Designing a minibinder against UPF0260 protein HCH_02618

The target is the bacterial UPF0260 protein HCH_02618: MTEARWWEQPLDRLSHAQWESLCDGCGKCCLHKLQDEDSDELYFTAVACRYLDAERVQCSCYTARASKNPDCLIISPENLPKISDWLPKTCAYRLRFENQTLPAWHPLISGGPRSVEAAGQSVRHRTISEDDIDPDDWEELILIDMI

The starting binder: QARRRASYLIQLFETPDGQLALRFYRLDGPLERITKKLREGVTETLEIRLNASLAEARRALRASVALKRRARREGMSWETFKREAEEIIRRLLQ

In silico complex, binder last:
């Protein structure tokens, strides 16, 4: 047994560098979601923000994302309580906000980012730009394996 | 409005050996009713491996969505849908 891992500390004690490292890089937060009217269940679609780099699974305008996409869901310690339910169930920010452990495929546990893709949790090569698909067709593109 | 007919889902996918592919799922029942157990509702699958770039694969995905709209409009059988999907993708990527 080693000492407690830094990501298991209260979120408000994380440094900025630690906060940024908590992200698993899955890319799911850049996907458009559909919500079931009856159950309020969220479904992620393959339709992605136009600024998502599909190969790198990174925002192409990360530092300017708020101005480029006013609807971008930027995760901060201050807004996390309000937005947690809109985050993927596997999102490290959500898991830690809910005091749950990180999955074995998280890069902090596995030692690298390739485990995210190997676990089927990365959106890499699974997306189409919102510019290329009619919103009426988004329900055809629900990713049934993404939570 | 709930639908009683089968629904289809289309996913772009990278196979374990690094090849891009499209996978088509036939679901038993409407999406609105298969909320927590979507995988249990899958009755048929079709996987088409692509020898294609990401840009080409995305065009194939768009064409497949358009085929799905036609299939719904015309009441296309699953067997006919599979043949049409394979033909459209073959034509598009060659």
């Amino acid at each position: 047994m080693t000492e407690a891992r830094w990501w298991e500390q209260p979120l408000d004690r994380l440094s900025h560098a630690q906060w940024e490292s908590l992200c698993d890089g899955c890319g799911k937060c850049c996907l458009h979601k559909l919500q079931d009217e009856d159950s309020d269940e969220l479904y992620f679609t393959a339709v992605a923000c136009r600024y998502l780099d599909a190969e790198r699974v990174q925002c192409s305008c990360y530092t300017a994302r708020a101005s480029k996409n006013p609807d971008c869901l930027i995760i901060s310690p201050e807004n996390l309580p309000k937005i947690s339910d809109w985050l993927p169930k596997t999102c490290a920010y959500r898991l830690r906000f809910e005091n749950q452990t990180l999955p074995a495929w998280h890069p902090l546990i596995s030692g690298g980012p390739r485990s995210v893709e190997a676990a089927g949790q990365s959106v890499r090569h699974r997306t189409i730009s919102e510019d290329d698909i009619d919103p009426d067709d988004w329900e055809e593109l629900i990713l049934i394996d993404m939570i | 409005q709930a639908r009683r007919r089968a629904s289809y889902l289309i996913q772009l996918f990278e196979t374990p050996d690094g090849q891009l592919a499209l996978r088509f799922y036939r679901l038993d029942g409407p999406l609105e009713r298969i909320t927590k157990k979507l995988r249990e509702g899958v009755t048929e699958t079709l996987e088409i491996r692509l020898n294609a770039s990401l840009a080409e694969a995305r065009r194939a995905l768009r064409a497949s969505v358009a085929l799905k709209r036609r299939a719904r409009r015309e009441g296309m059988s699953w067997e006919t849908f599979k043949r049409e999907a394979e033909e459209i993708i073959r034509r598009l990527l060659q």

All structures and effects on binding described here are computed, and however reasonable they look, none has been measured.

What happens when the binder takes L38->I in its first helix and L54->N in its second? Predicted affinity is lower. I38 rests on target Y43 and I144 as the leucine did, while N54 trades packing against target H125 for hydrogen bonds to target E55 and H125. Binder E14 loses its salt bridge to target R124 and its hydrogen bond to H125, and binder R39 leaves target D145. The new bonds may not repay these losses, though neither mutation is tested alone.

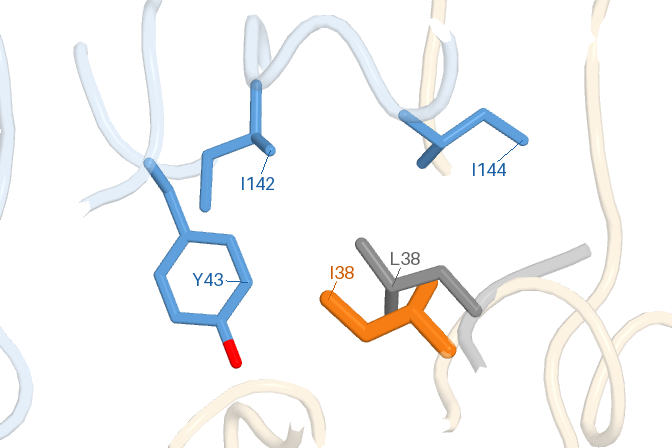
L38->I beside target Y43, I142 and I144, with the old side chain gray, the new one orange and the target residues blue. Throughout, dashed lines are the polar contacts of just the one model drawn; the description keeps to bonds found in a majority of the models.

How does the starting design respond to E14->N in its first strand? The mutation is predicted to be damaging. Asparagine keeps the contact with target H125 and replaces a close approach of like charges with a hydrogen bond to target E117. It cannot form the salt bridge with target R124, however, and binder Q11 loses its hydrogen bond to target R126. Relieving the repulsion apparently costs more than it returns.

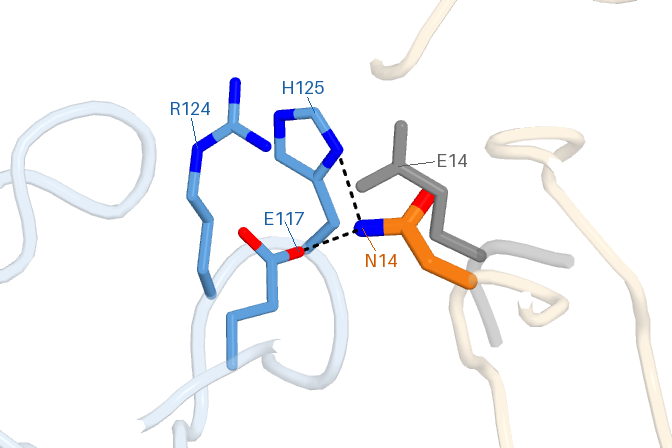
E14->N with target E117, R124 and H125.

What about E14->A at the same position? Again predicted affinity is lower, so the starting design remains the running best. No reliable binding arrangement emerges. Alanine cannot make glutamate's polar contacts with target R124 and H125, which is a plausible reason.

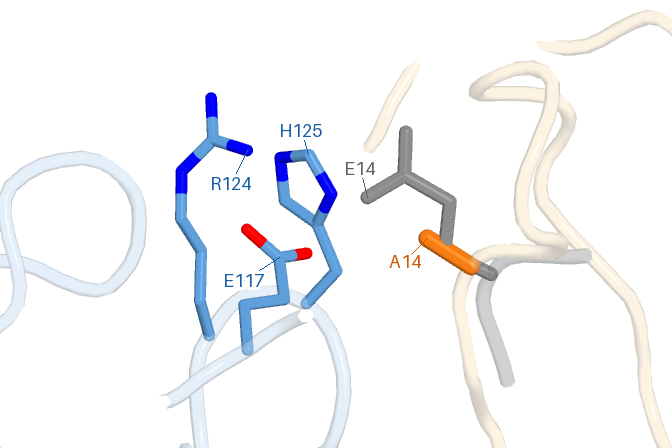
E14->A with target E117, R124 and H125.

What does F13->G do, one step along the binder's strand? It is predicted to be advantageous and joins the running best. Both phenylalanine and glycine only graze target H125 and R126, so direct contacts do not explain the gain. Binder Q11 moves its hydrogen bond from target R126 to the backbone of target I144, while binder L9 and I10 let go of target E140. Glycine's flexibility may let the strand settle differently.

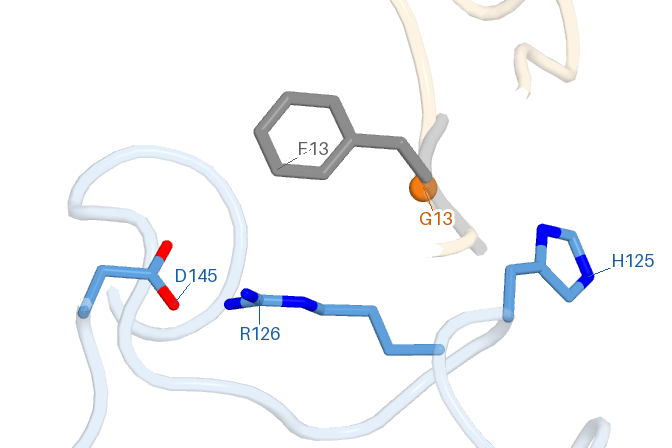
F13->G with target H125, R126 and D145.

How does V65->N fare in the binder's second helix? Predicted affinity is far lower. V65 lies against target D137, E140 and L141, whereas the variant cannot be placed on the target with confidence. Despite the nearby acids, this spot probably suits a nonpolar group that can cover the leucine and the carbon portions of the acidic side chains.

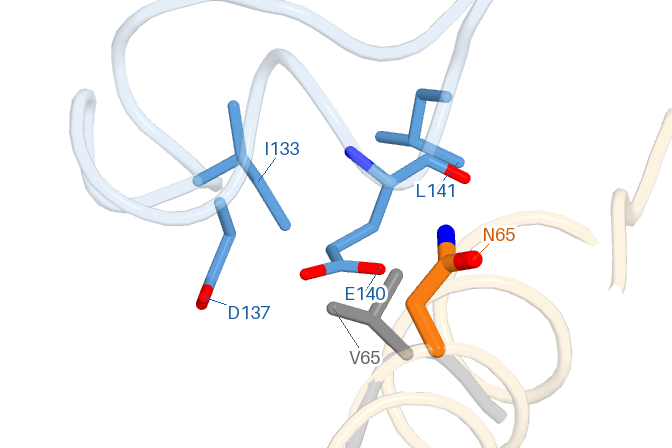
V65->N overlaid on the earlier design's pose, with target I133, D137, E140 and L141.

What follows from pairing K36->R in the binder's first helix with I88->T in its third? Predicted affinity is higher, and both mutations are carried forward. Neither position holds a lasting contact with the target, before or after. Elsewhere, binder I10 regains its backbone hydrogen bond with target E140 and binder R62 settles against target I128 and D132, while binder L12, R58 and V65 each lose some packing. The effect seems indirect and cannot be assigned to either mutation.

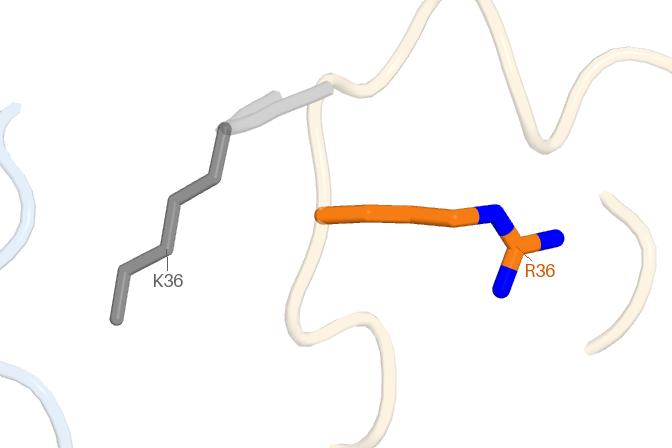
K36->R with the old binder overlaid on the new pose and no target residue near enough to draw.

Suppose the binder takes L12->Y in the first strand and R58->Q in the second helix: what then? The pair is predicted to be severely damaging. In the running best, L12 touches target H125 and R58 hydrogen-bonds to target T127, including its backbone. The variant has no trustworthy pose to compare. A bulkier ring or a shorter, uncharged side chain could each disturb this patch, but their effects cannot be separated.

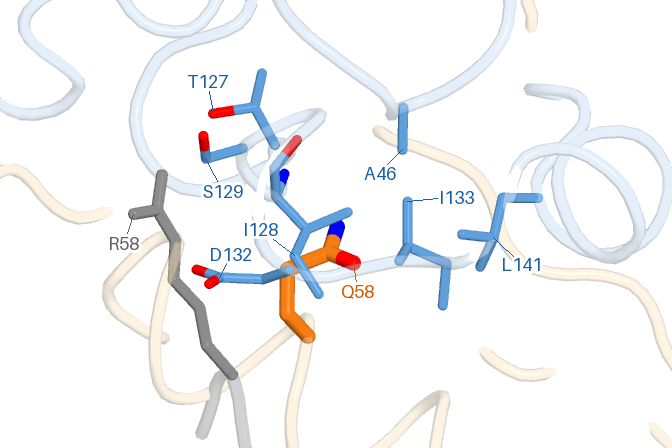
R58->Q overlaid on the earlier design's pose, with target residues including T127, I128 and D132.

What is the effect of K68->M in the binder's second helix? This mutation is predicted to be advantageous and is kept. Lysine both lies against target E140 and forms a salt bridge with it, and methionine retains only the packing. Binder L31 picks up target E139, while binder R62 stops packing against target D132. Perhaps the useful part of lysine is its long carbon chain, which methionine mimics without the cost of pulling water off a charge.

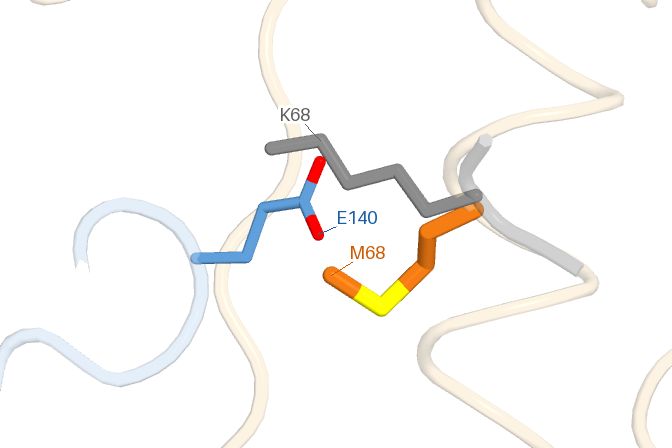
K68->M with target E140.

Where does L54->K take the binder? Predicted affinity is much lower. Leucine sits against target E55 and H125, but lysine finds no stable partner, even with that glutamate available, and the binder docks differently. Together with the earlier round containing asparagine here, this suggests that the site prefers nonpolar packing.

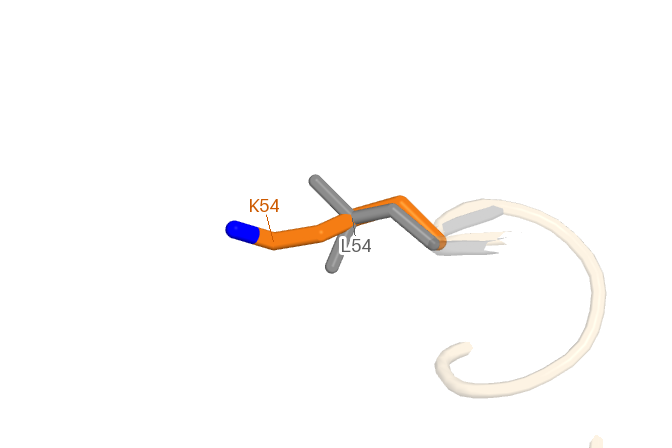
L54->K with the old binder overlaid on the new pose and no target residue within drawing range.

How do L31->K in a binder loop and R39->K in the first helix work together? They are predicted to be damaging. K31 keeps the contact with target E139 and adds a salt bridge to target E140. K39 leans on target I144 in place of arginine's salt bridge to target D145. Binder V65 and R69 also gain contacts, so the interface offers no clear explanation. An added salt bridge does not guarantee a better prediction.

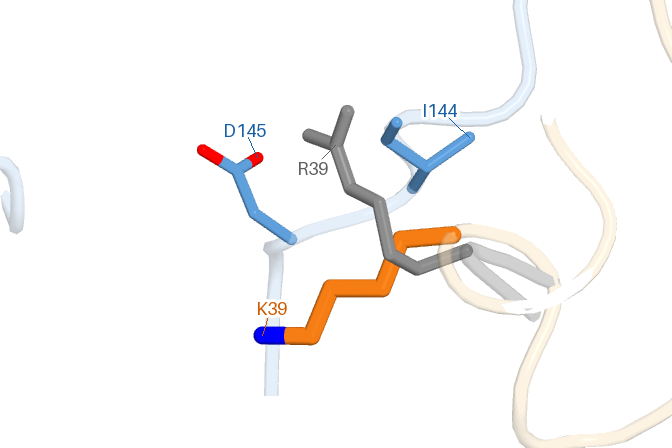
R39->K with target I144 and D145.

What comes of R72->Y in the binder's second helix? Predicted affinity is far lower. Arginine forms a salt bridge with target E140, while tyrosine makes no persistent contact. The binder shifts, separating its L38 from target I144 and its L61 from target L141. The arginine probably helps hold the binder in the position that those distant nonpolar contacts need.

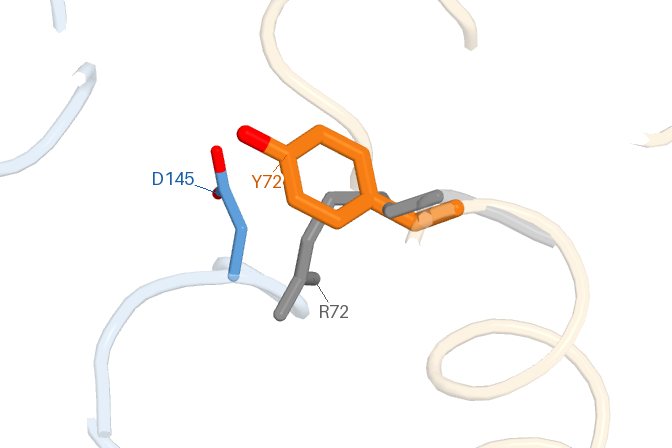
R72->Y with the old binder overlaid on the new pose, beside target D145.

And L20->H, in the binder's second strand? It is predicted to be damaging. Leucine rests against target H125, but the new histidine has no steady contact and the pose moves. As at binder position 54, a nonpolar side chain appears to be the better neighbor for this target residue.

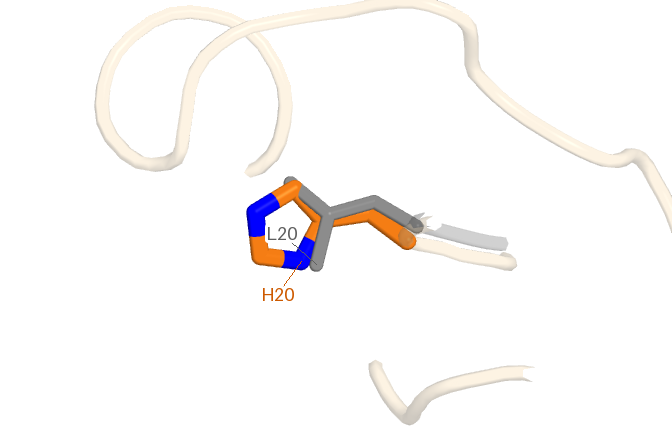
L20->H with the old binder overlaid on the new pose and no target residue close enough to show.

What if the binder combines L12->F with R39->V? Predicted affinity comes out lower. Phenylalanine extends leucine's contact with target H125 to R126 and T127, while valine gives up the salt bridge to target D145 and merely brushes target I144. Binder L20 comes off target H125, and binder R58 and R62 lose hydrogen bonds to target T127 and D132, respectively. The larger ring may displace its neighbors, although this round does not isolate it.

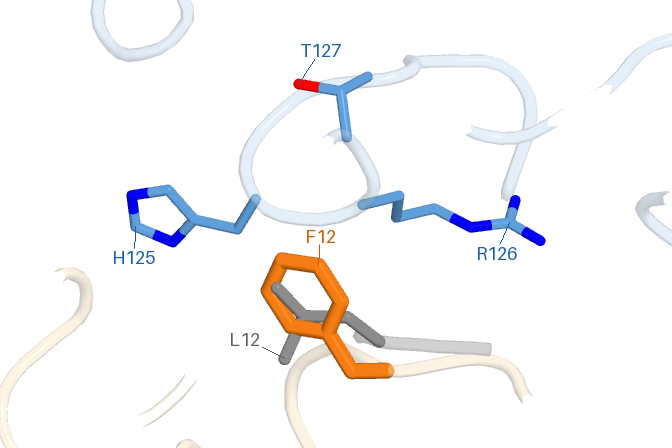
L12->F with target H125, R126 and T127.

How does the binder take a charge reversal, R39->E? It is predicted to be tolerated, with essentially no change, and the running best keeps R39. The salt bridge to target D145 gives way to packing against target I144. That bridge therefore looks dispensable, which casts suspicion on the partner mutations in the earlier rounds that changed R39, without proving them responsible.

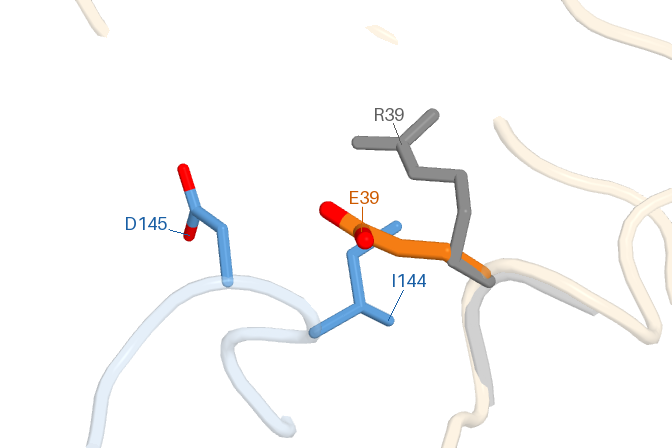
R39->E with target I144 and D145.

What results from I34->N in a binder loop together with R58->P in the second helix? Predicted affinity is higher, and both enter the running best. Position 34 stays at the fringe, skimming target E41 and Y43 instead of Y43 and I142. Proline replaces arginine's hydrogen bonds to target T127 with packing against target I128 and D132. Binder Q11 gains a hydrogen bond to target D145, binder R39 gains one to the backbone of target I144, and binder V65 returns to target E140, although binder L61 leaves target L141. Proline often disrupts helices, yet its compact ring may fit this surface well. The credit belongs to the pair.

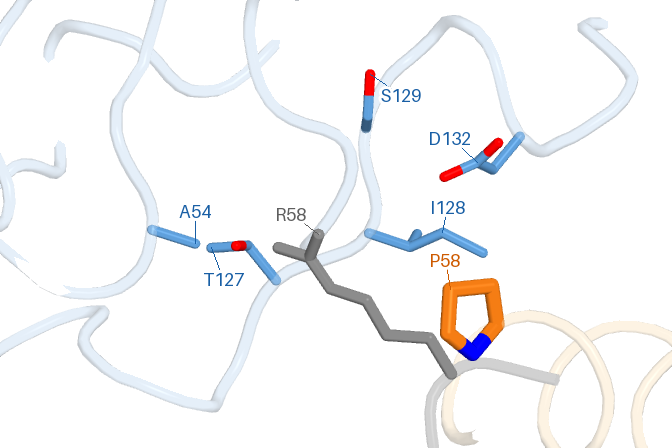
R58->P with target residues including T127, I128 and D132.

What do Y25->N in the binder's second strand and L38->K in its first helix bring? The combination is predicted to be damaging. Both positions still touch target I144, and K38 still reaches target Y43, but binder Q11 loses its packing against target L143 and its hydrogen bond to the I144 backbone. Polar replacements probably cover this hydrophobic patch less well, even when they touch the same residues.

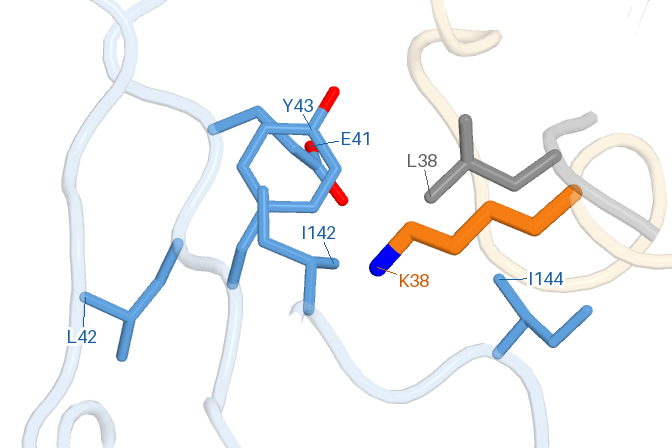
L38->K with target residues including Y43, I142 and I144.

How do M68->E and R69->K affect the binder's second helix? Predicted affinity is lower, and neither is kept. Where methionine lies against target E140, glutamate brings a like charge close to it. K69 retains the salt bridge to target D137 but lacks arginine's bridge to target E140 and hydrogen bond to the backbone of target D136. Binder Q11 releases target D145, and binder R39 switches to it from the backbone of target I144. Repulsion and lysine's more limited bonding could both contribute.

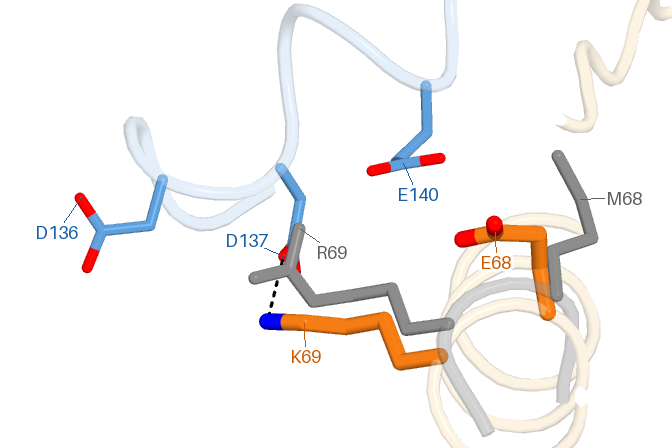
M68->E and R69->K with target D136, D137 and E140.

The best design overall carries F13->G, I34->N, K36->R, R58->P, K68->M and I88->T. Its predicted affinity is far higher than that of the starting binder, and its interface is modelled with confidence.

Its sequence: QARRRASYLIQLGETPDGQLALRFYRLDGPLERNTRKLREGVTETLEIRLNASLAEAPRALRASVALMRRARREGMSWETFKREAEETIRRLLQ

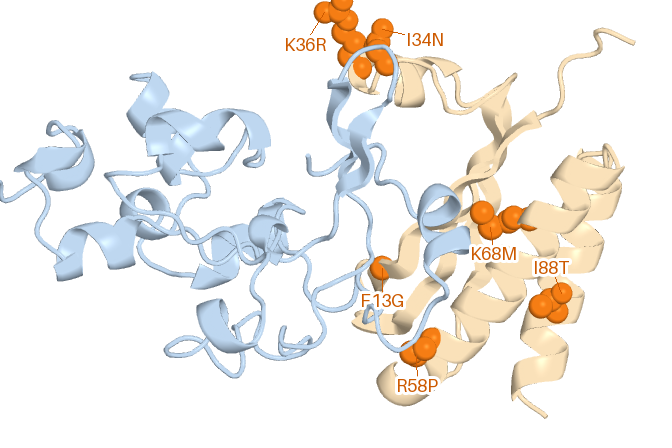
The whole final complex, with the target pale blue, the binder pale orange and side chains that differ from the start as orange spheres.

What does this target want from a binder? The predictions favor a first strand that runs along target residues 140 to 145, with a backbone hydrogen bond from binder I10 to target E140 and hydrogen bonds from binder Q11 to target I144 and D145. On that strand, glycine is preferred to phenylalanine at 13, and glutamate to asparagine or alanine at 14. Around target H125, they favor keeping the binder's leucines at 12, 20 and 54, although L20 is not among the final contacts. Target Y43 and I144 appear best covered by hydrophobic or aromatic side chains such as binder L38 and Y25, while binder position 39 accepts either charge.

Along the binder's second helix, the predictions favor nonpolar P58, L61, V65 and M68 against target I128, D132, D137 and E140, followed by arginines at 69 and 72. Binder R69 bridges target D137 and E140 in the final design, and R72, though no longer a direct contact there, is poorly replaced by tyrosine where tested. The single mutations most to avoid are L54->K, V65->N and R72->Y, along with the pairing of L12->Y and R58->Q. An acid facing target E140 also looks unfavorable. Acidic as this surface is, the predictions favor positive charge only at selected positions, with nonpolar packing doing much of the remaining work.